Target, a CYTH domain-containing protein from Bacteroidota: MRPFEIKFDFPVASSELKISLNAIAELHHSEPYYRVRDFSLTNGEKNNEHHSVLPDQEIKRIKRNGSYVWVHKDSERESDLSIAIGAGIESRIPKQELNKS

Starting design, a 93-residue minibinder: MEEEEYEEKKKYVKLVVALVKALAEGKEIDDEEREVIKDLAEALIDVLKDIVKDDEEFREMAKEALREVSEKPKDREDVREQKEKLKKIVLGN

The site is a hydrophobic patch formed mostly by strands and loops. Binder L15 and L19, on helix 1, cover target V12, L17 and I19. On helix 2, binder V36, L40, A43 and L44 cover target F10, I19, L21, L41, V53, L54 and L81. All structures and binding outcomes here are computed, and none comes from an experiment.

## Variant 1: L15A, E32R, D39A

Binder L15 rests against target L17 and I19, E32 has no lasting partner, and D39 grazes target V53–P55. The variant outperforms the start in silico and becomes the baseline. A15 fits against target V12 and I19, R32 meets target H72 and pairs with D74, and A39 contacts target L54. Binder Y12 also reaches target I19. Better charge matching and a closer fit may both contribute.

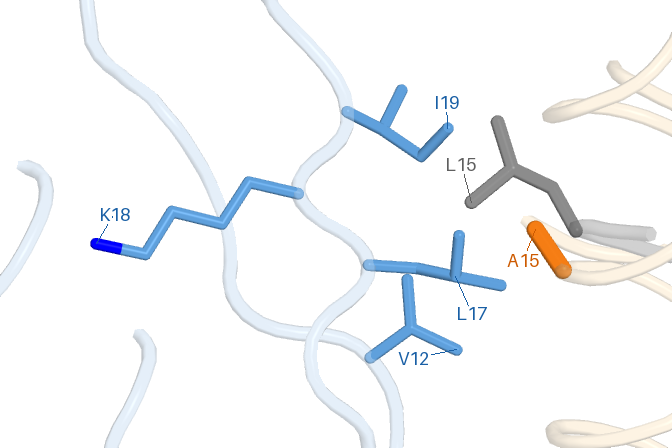
L15A near target V12, L17 and I19, with the old side chain gray, the new one orange and the target blue. Only one of the repeated predictions is pictured each time, with dashes for its possible hydrogen bonds; the text goes by what most predictions agree on, which may be fewer bonds.

## Variant 2: K14E, E35K, V47E

Binder K14 lies against target L17, E35 is free, and V47 brushes target L41 and E45. The predicted effect is negative. E47 hydrogen-bonds to the backbone of target E45, but E14 nearly lets go of L17, and binder Y12 and A15 lose hydrophobic contacts. Poorer seating of helix 1 may outweigh the new bond.

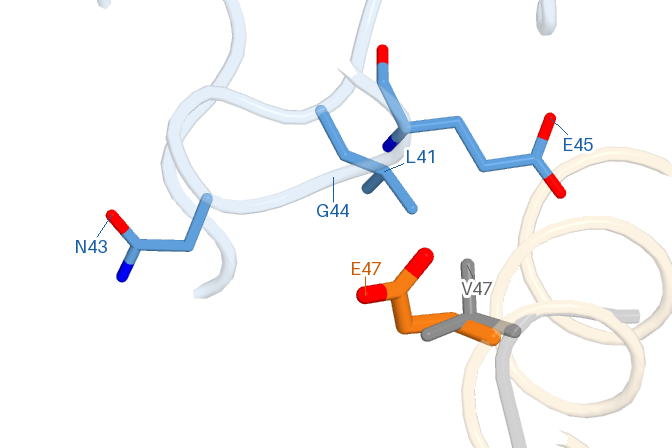
V47E beside target L41, G44 and E45.

## Variant 3: E8D, A43L

Binder E8 skims target N43, while A43 sits on target V53. The modelled interaction gets weaker. The binder shifts, with L43 now against target L41 and H50, and D8 still marginal. Leucine probably needs more room than this spot offers.

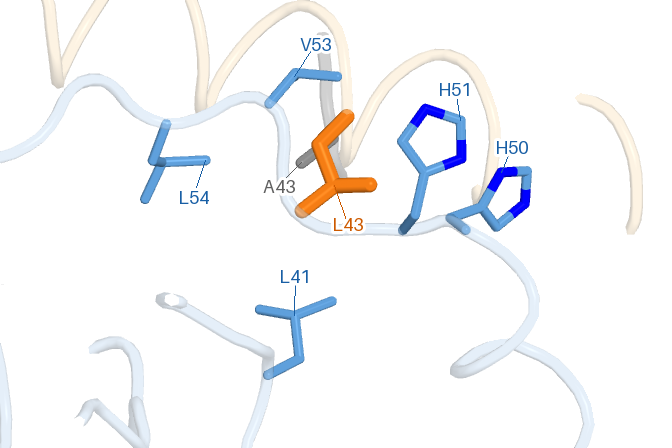
A43L among target L41, H50 and V53.

## Variant 4: K9Y, V36N

Binder K9 only brushes target N43, and V36 contacts target L54 and L81. Predicted binding is essentially unchanged, so the baseline stays. Y9 remains peripheral, while N36 gives up L54 for a hydrogen bond to target Q57, apparently an even trade.

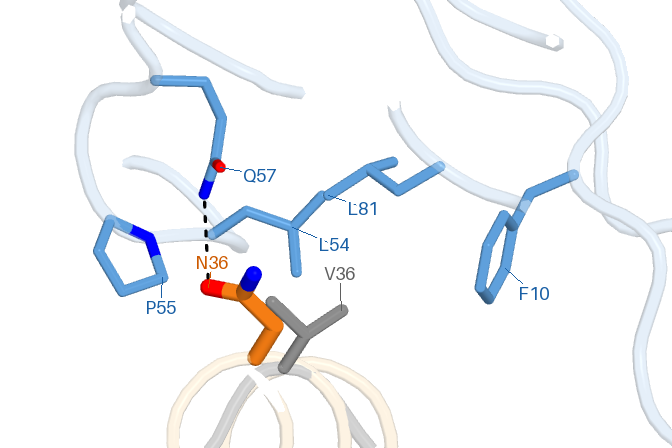
V36N near target L54, Q57 and L81.

## Variant 5: E8Y, A18Q, R32K

Binder E8 grazes target N43, A18 grazes target V12 and A13, and R32 engages target H72 and D74. This variant underperforms badly in silico. It has no reliable placement on the target, so contacts cannot identify the cause.

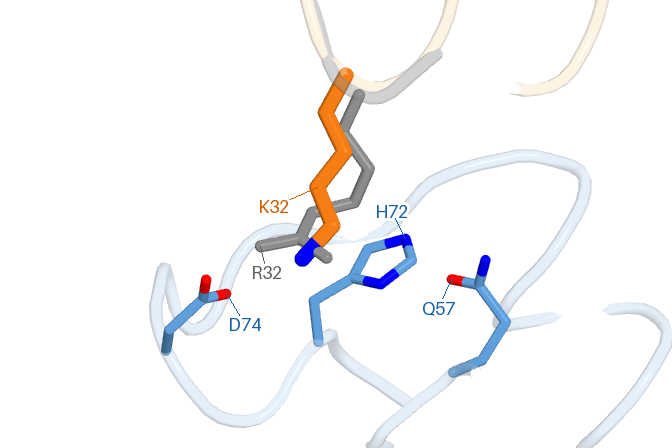
R32K, overlaid on the earlier pose, near target H72 and D74.

## Variant 6: A18L, V36N, V47A

Binder A18 hardly reaches target V12 and A13, V36 touches target L54 and L81, and V47 skims target L41 and E45. The modelled interaction gets stronger, and all three replacements are kept. L18 covers target V12 and L17, N36 bonds to target Q57, and A47 stays marginal. Binder Y12 also gains target L41. Since V36N was part of a neutral pair earlier, leucine's added hydrophobic contact is the likelier source of the gain.

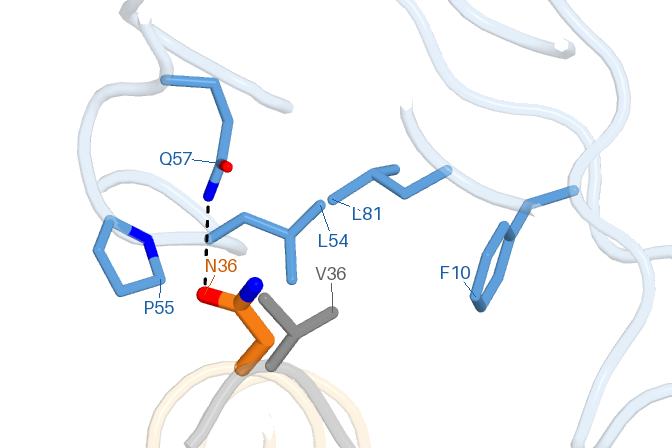
V36N beside target L54, Q57 and L81.

## Variant 7: E2S, A22H, E28D, A47E

Binder E2, A22 and E28 have no regular partners, and A47 just reaches target L41. The predicted effect is positive, making this the baseline. S2 and D28 stay free, H22 meets target A13, and E47 lies along target L41 and G44, hydrogen-bonding to the backbone of E45 and K46. Those bonds plausibly anchor the loop. Glutamate here also appeared in the weaker variant 2, so the accompanying replacements seem to matter.

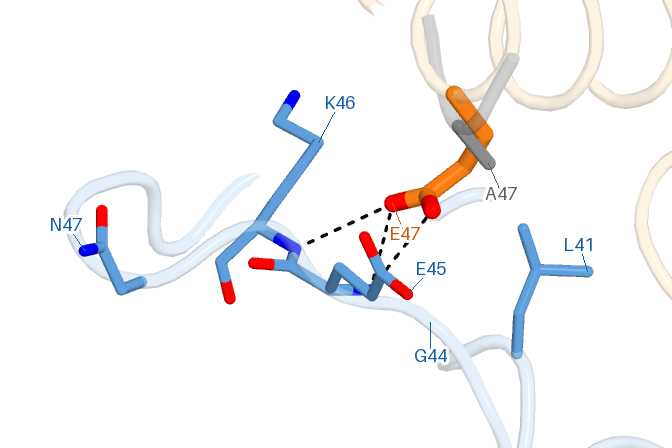
A47E beside target L41, G44, E45 and K46.

## Variant 8: E8R, I45L

Binder E8 makes glancing contact with target N43, and I45 makes none that persists. The pair outperforms the baseline in silico and is carried forward. R8 lies against target N43 and hydrogen-bonds to its backbone, while L45 stays off the interface. Arginine probably helps through its reach and its positive charge near an acidic loop residue, target E45.

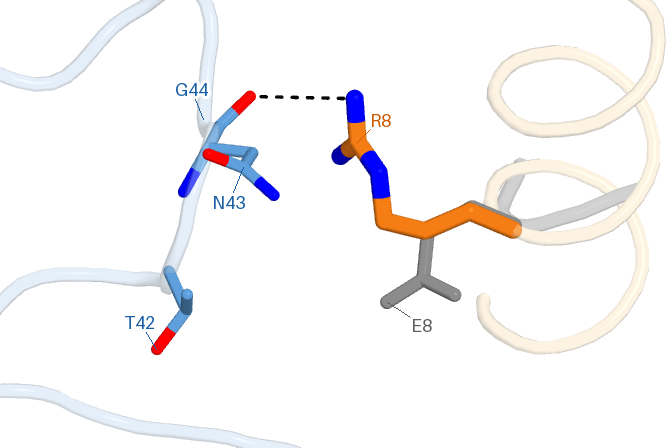
E8R beside target T42, N43 and G44.

## Variant 9: R8K, Y12H, E47D

Binder R8 bonds to target N43, Y12 covers target I19 and L41, and E47 grips the backbone of target E45 and K46. The modelled interaction gets much weaker. K8 keeps contact but loses the bond, H12 disengages, and D47 loses its backbone bonds. Even these similar side chains appear to lack the necessary reach or hydrophobic surface.

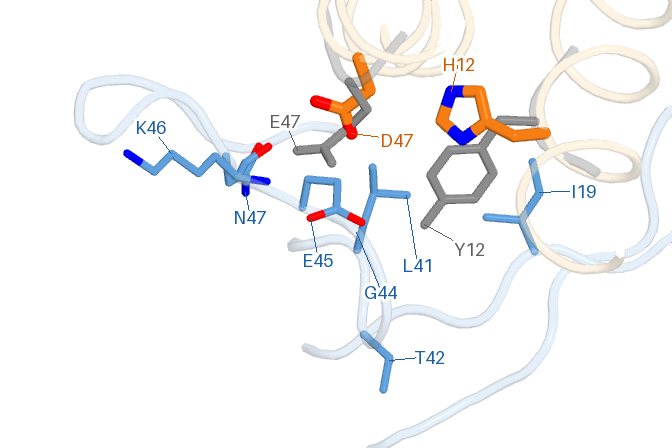
E47D and Y12H near target I19, L41, E45 and K46.

## Variant 10: E5F, Y12F, R32Q, A43L

Binder E5 is near the similarly charged target E45, Y12 touches target I19 and L41, R32 touches target H72, and A43 touches target V53. The predicted effect is strongly negative, and no dependable pose emerges. Crowding by L43 is one suspect, given variant 3, but no replacement is isolated.

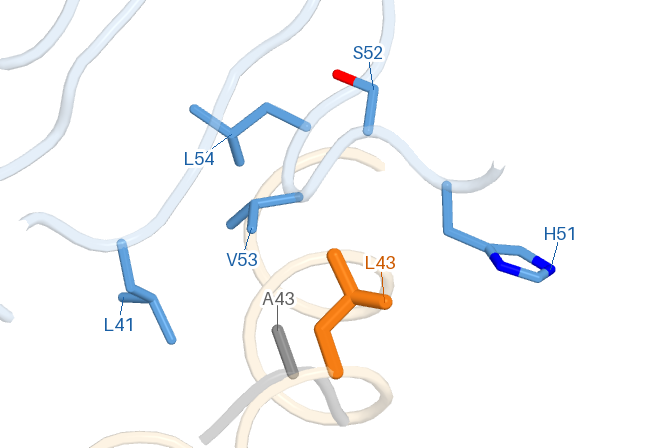
A43L, overlaid on the earlier pose, near target L41 and V53.

## Variant 11: K9E, L19F

In the current baseline, binder K9 forms a salt bridge with target E45, and L19 contacts target V12. The variant underperforms by a wide margin in silico. E9 loses the bridge, F19 turns to target F10, and binder K11 loses its bond to the backbone of target K18. Charge reversal and extra bulk could each unsettle helix 1.

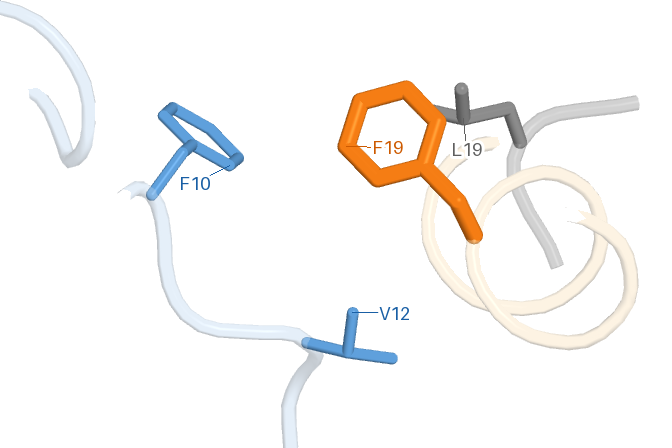
L19F near target F10 and V12.

## Variant 12: E5R, K9V

Binder E5 and K9 both neighbour target E45, the first with matching charge and the second in a salt bridge. Predicted binding weakens sharply. Binder R5 and R8 now pair with E45, but V9 is unengaged, R8 no longer lies against target N43, and K11 loses its backbone bond. Where the positive charge sits seems to matter more than how many bridges form.

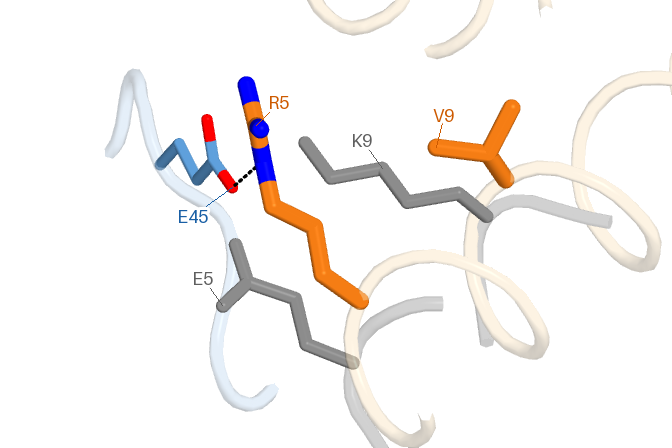
E5R and K9V near target E45.

## Variant 13: R32L, E68I, V69A, E84K

Binder R32 leans on target H72, while the other three lack consistent target contacts. The predicted effect is heavily negative. L32 still touches H72 and the others remain unengaged, though binder N36 slips off target L54 and E47 loses its bond to target K46. These modest changes do not fully explain the drop.

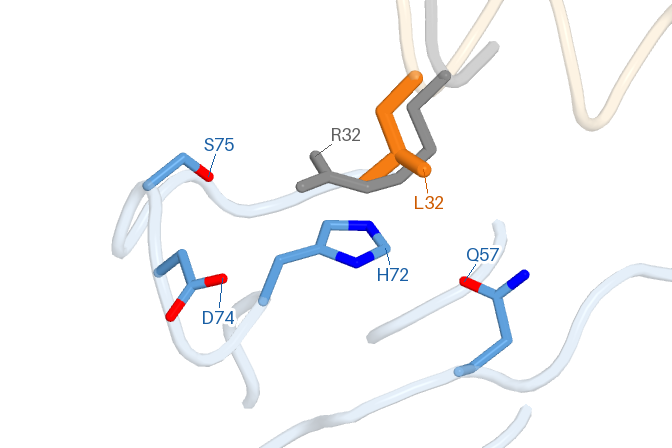
R32L near target H72 and D74.

## Variant 14: E5L, Y12W, R32M, E47L

Binder E5 neighbours target E45, Y12 spans target I19 and L41, R32 meets target H72, and E47 bonds to the target's E45–K46 backbone. The modelled interaction gets far weaker. L5 is free, W12 swaps L41 for target G44, and M32 keeps H72. L47 cannot make glutamate's hydrogen bonds, and binder R8, K9 and K11 lose their polar links too. Added hydrophobicity seems a poor substitute for that network.

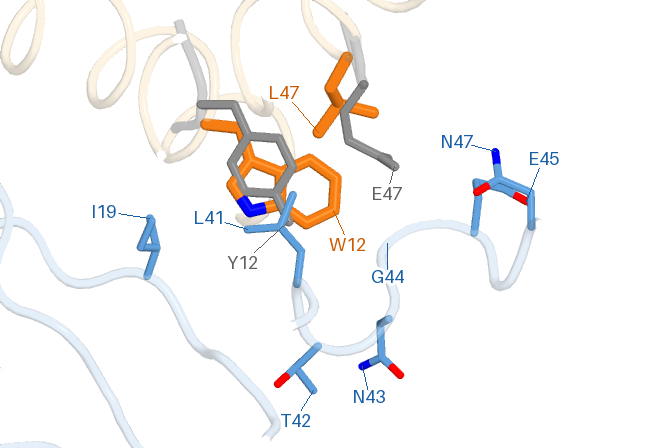
E47L and Y12W near target I19, L41, G44 and E45.

## Variant 15: A15W, N36K, L40M, A43I

Binder A15 contacts target V12 and I19, N36 contacts target L54 and Q57, L40 contacts target F10, and A43 contacts target V53. In silico, this set severely underperforms. Its binding position is unresolved, though enlarging two closely fitted alanines could well overfill the interface.

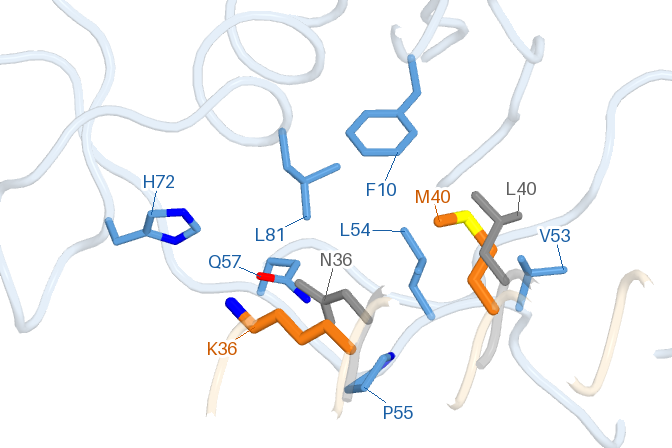
L40M and N36K, overlaid on the earlier pose, near target F10, L54 and Q57.

## Variant 16: K9E, Y12F, L18W

Binder K9 pairs with target E45, Y12 covers target I19 and L41, and L18 covers target V12 and L17. The predicted effect is large and negative. Without a trustworthy pose the cause is uncertain, although K9E again removes a favorable charge.

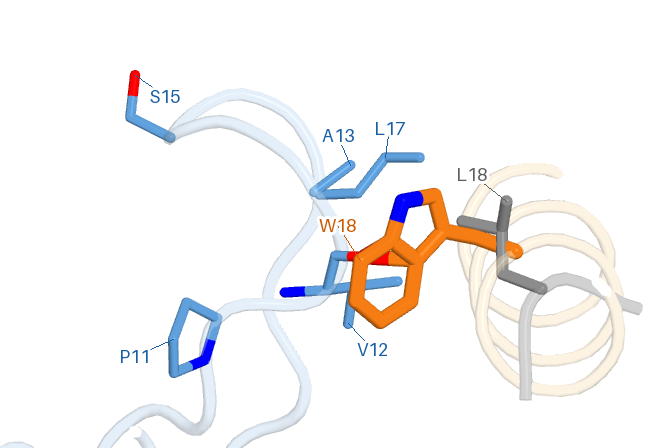
L18W near target V12, A13 and L17.

## Variant 17: V20I, R32E, A39N

Binder V20 has no stable partner, R32 touches target H72, and A39 skims target V53–P55. The modelled interaction weakens. E32 leaves H72, while I20 and N39 add little. A negative charge near target D74 may be unwelcome.

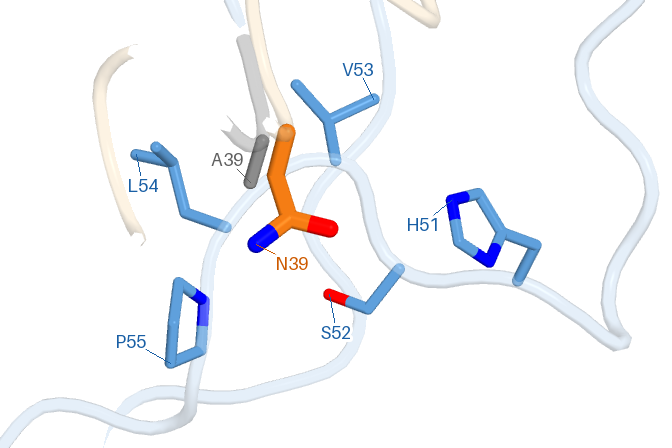
A39N beside target V53, L54 and P55.

## Variant 18: E5F, K9E, A15E

Binder E5 and K9 sit by target E45, and A15 nestles against target V12 and I19. The variant falls far below the baseline in silico and cannot be placed with confidence. Plausibly, E9 repels target E45 while E15 pushes a charge into the hydrophobic patch.

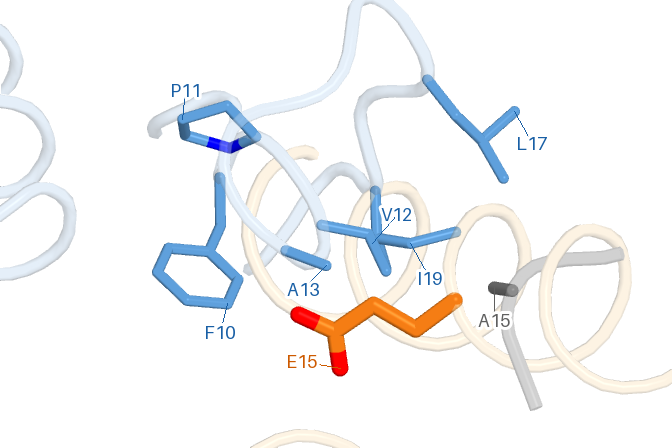
A15E, overlaid on the earlier pose, near target V12 and I19.

## Variant 19: H22K, A39S, E47K

Binder H22 touches target A13, A39 grazes target V53–P55, and E47 bonds to the backbone of target E45 and K46. The predicted effect is negative. K22 keeps A13, S39 bonds to the backbone of target V53, and K47 pairs with target E45. However, position 47 loses its backbone bonds, and binder R8 and K9 lose their polar links, which probably costs more than the new bridge returns.

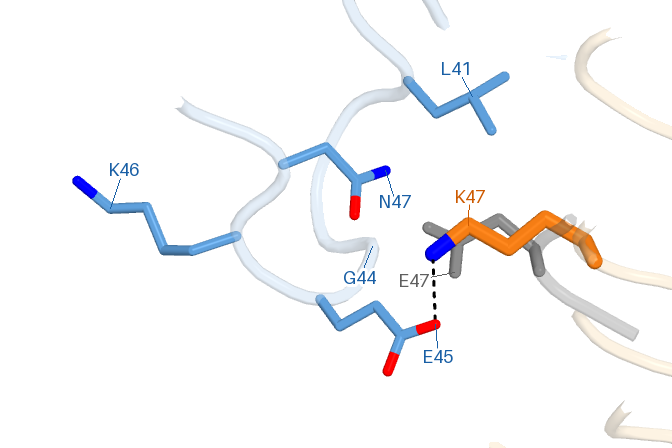
E47K beside target G44, E45 and K46.

## What this target wants

The best design is variant 8, with a confidently modelled interface and predicted binding far stronger than the start's: MSEEEYERKKKYVKAVVLLVKHLAEGKDIDDRERENIKALAEALLDELKDIVKDDEEFREMAKEALREVSEKPKDREDVREQKEKLKKIVLGN

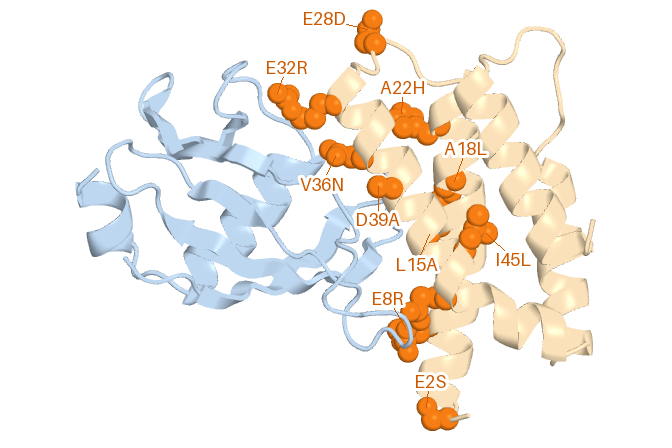
The final complex, with the target pale blue, the binder pale orange and side chains that differ from the start as orange spheres.

The predictions favor a closely fitted hydrophobic centre. Binder Y12, A15, L18 and L19 cover target V12, L17, I19 and L41, while binder L40, A43 and L44 meet target F10, V53 and L41. Positions 15 and 43 appear to suit a small side chain, 18 a leucine, and 12 a tyrosine.

Around that centre, they favor polar side chains long enough to reach the target's backbone: binder R8 to target N43, K11 to target K18, and E47 to target E45 and K46. Binder K9 and D50 add salt bridges to target E45 and K46, respectively. Binder N36 bonds to target Q57, and R32 and H22 rest against target H72 and A13.

The models discourage bulk at binder positions 15 and 43, acidic residues at 9 and 32, and trading E47's backbone bonds for a salt bridge or a hydrophobic side chain. Because every variant combines several replacements, these preferences for individual positions remain inferences.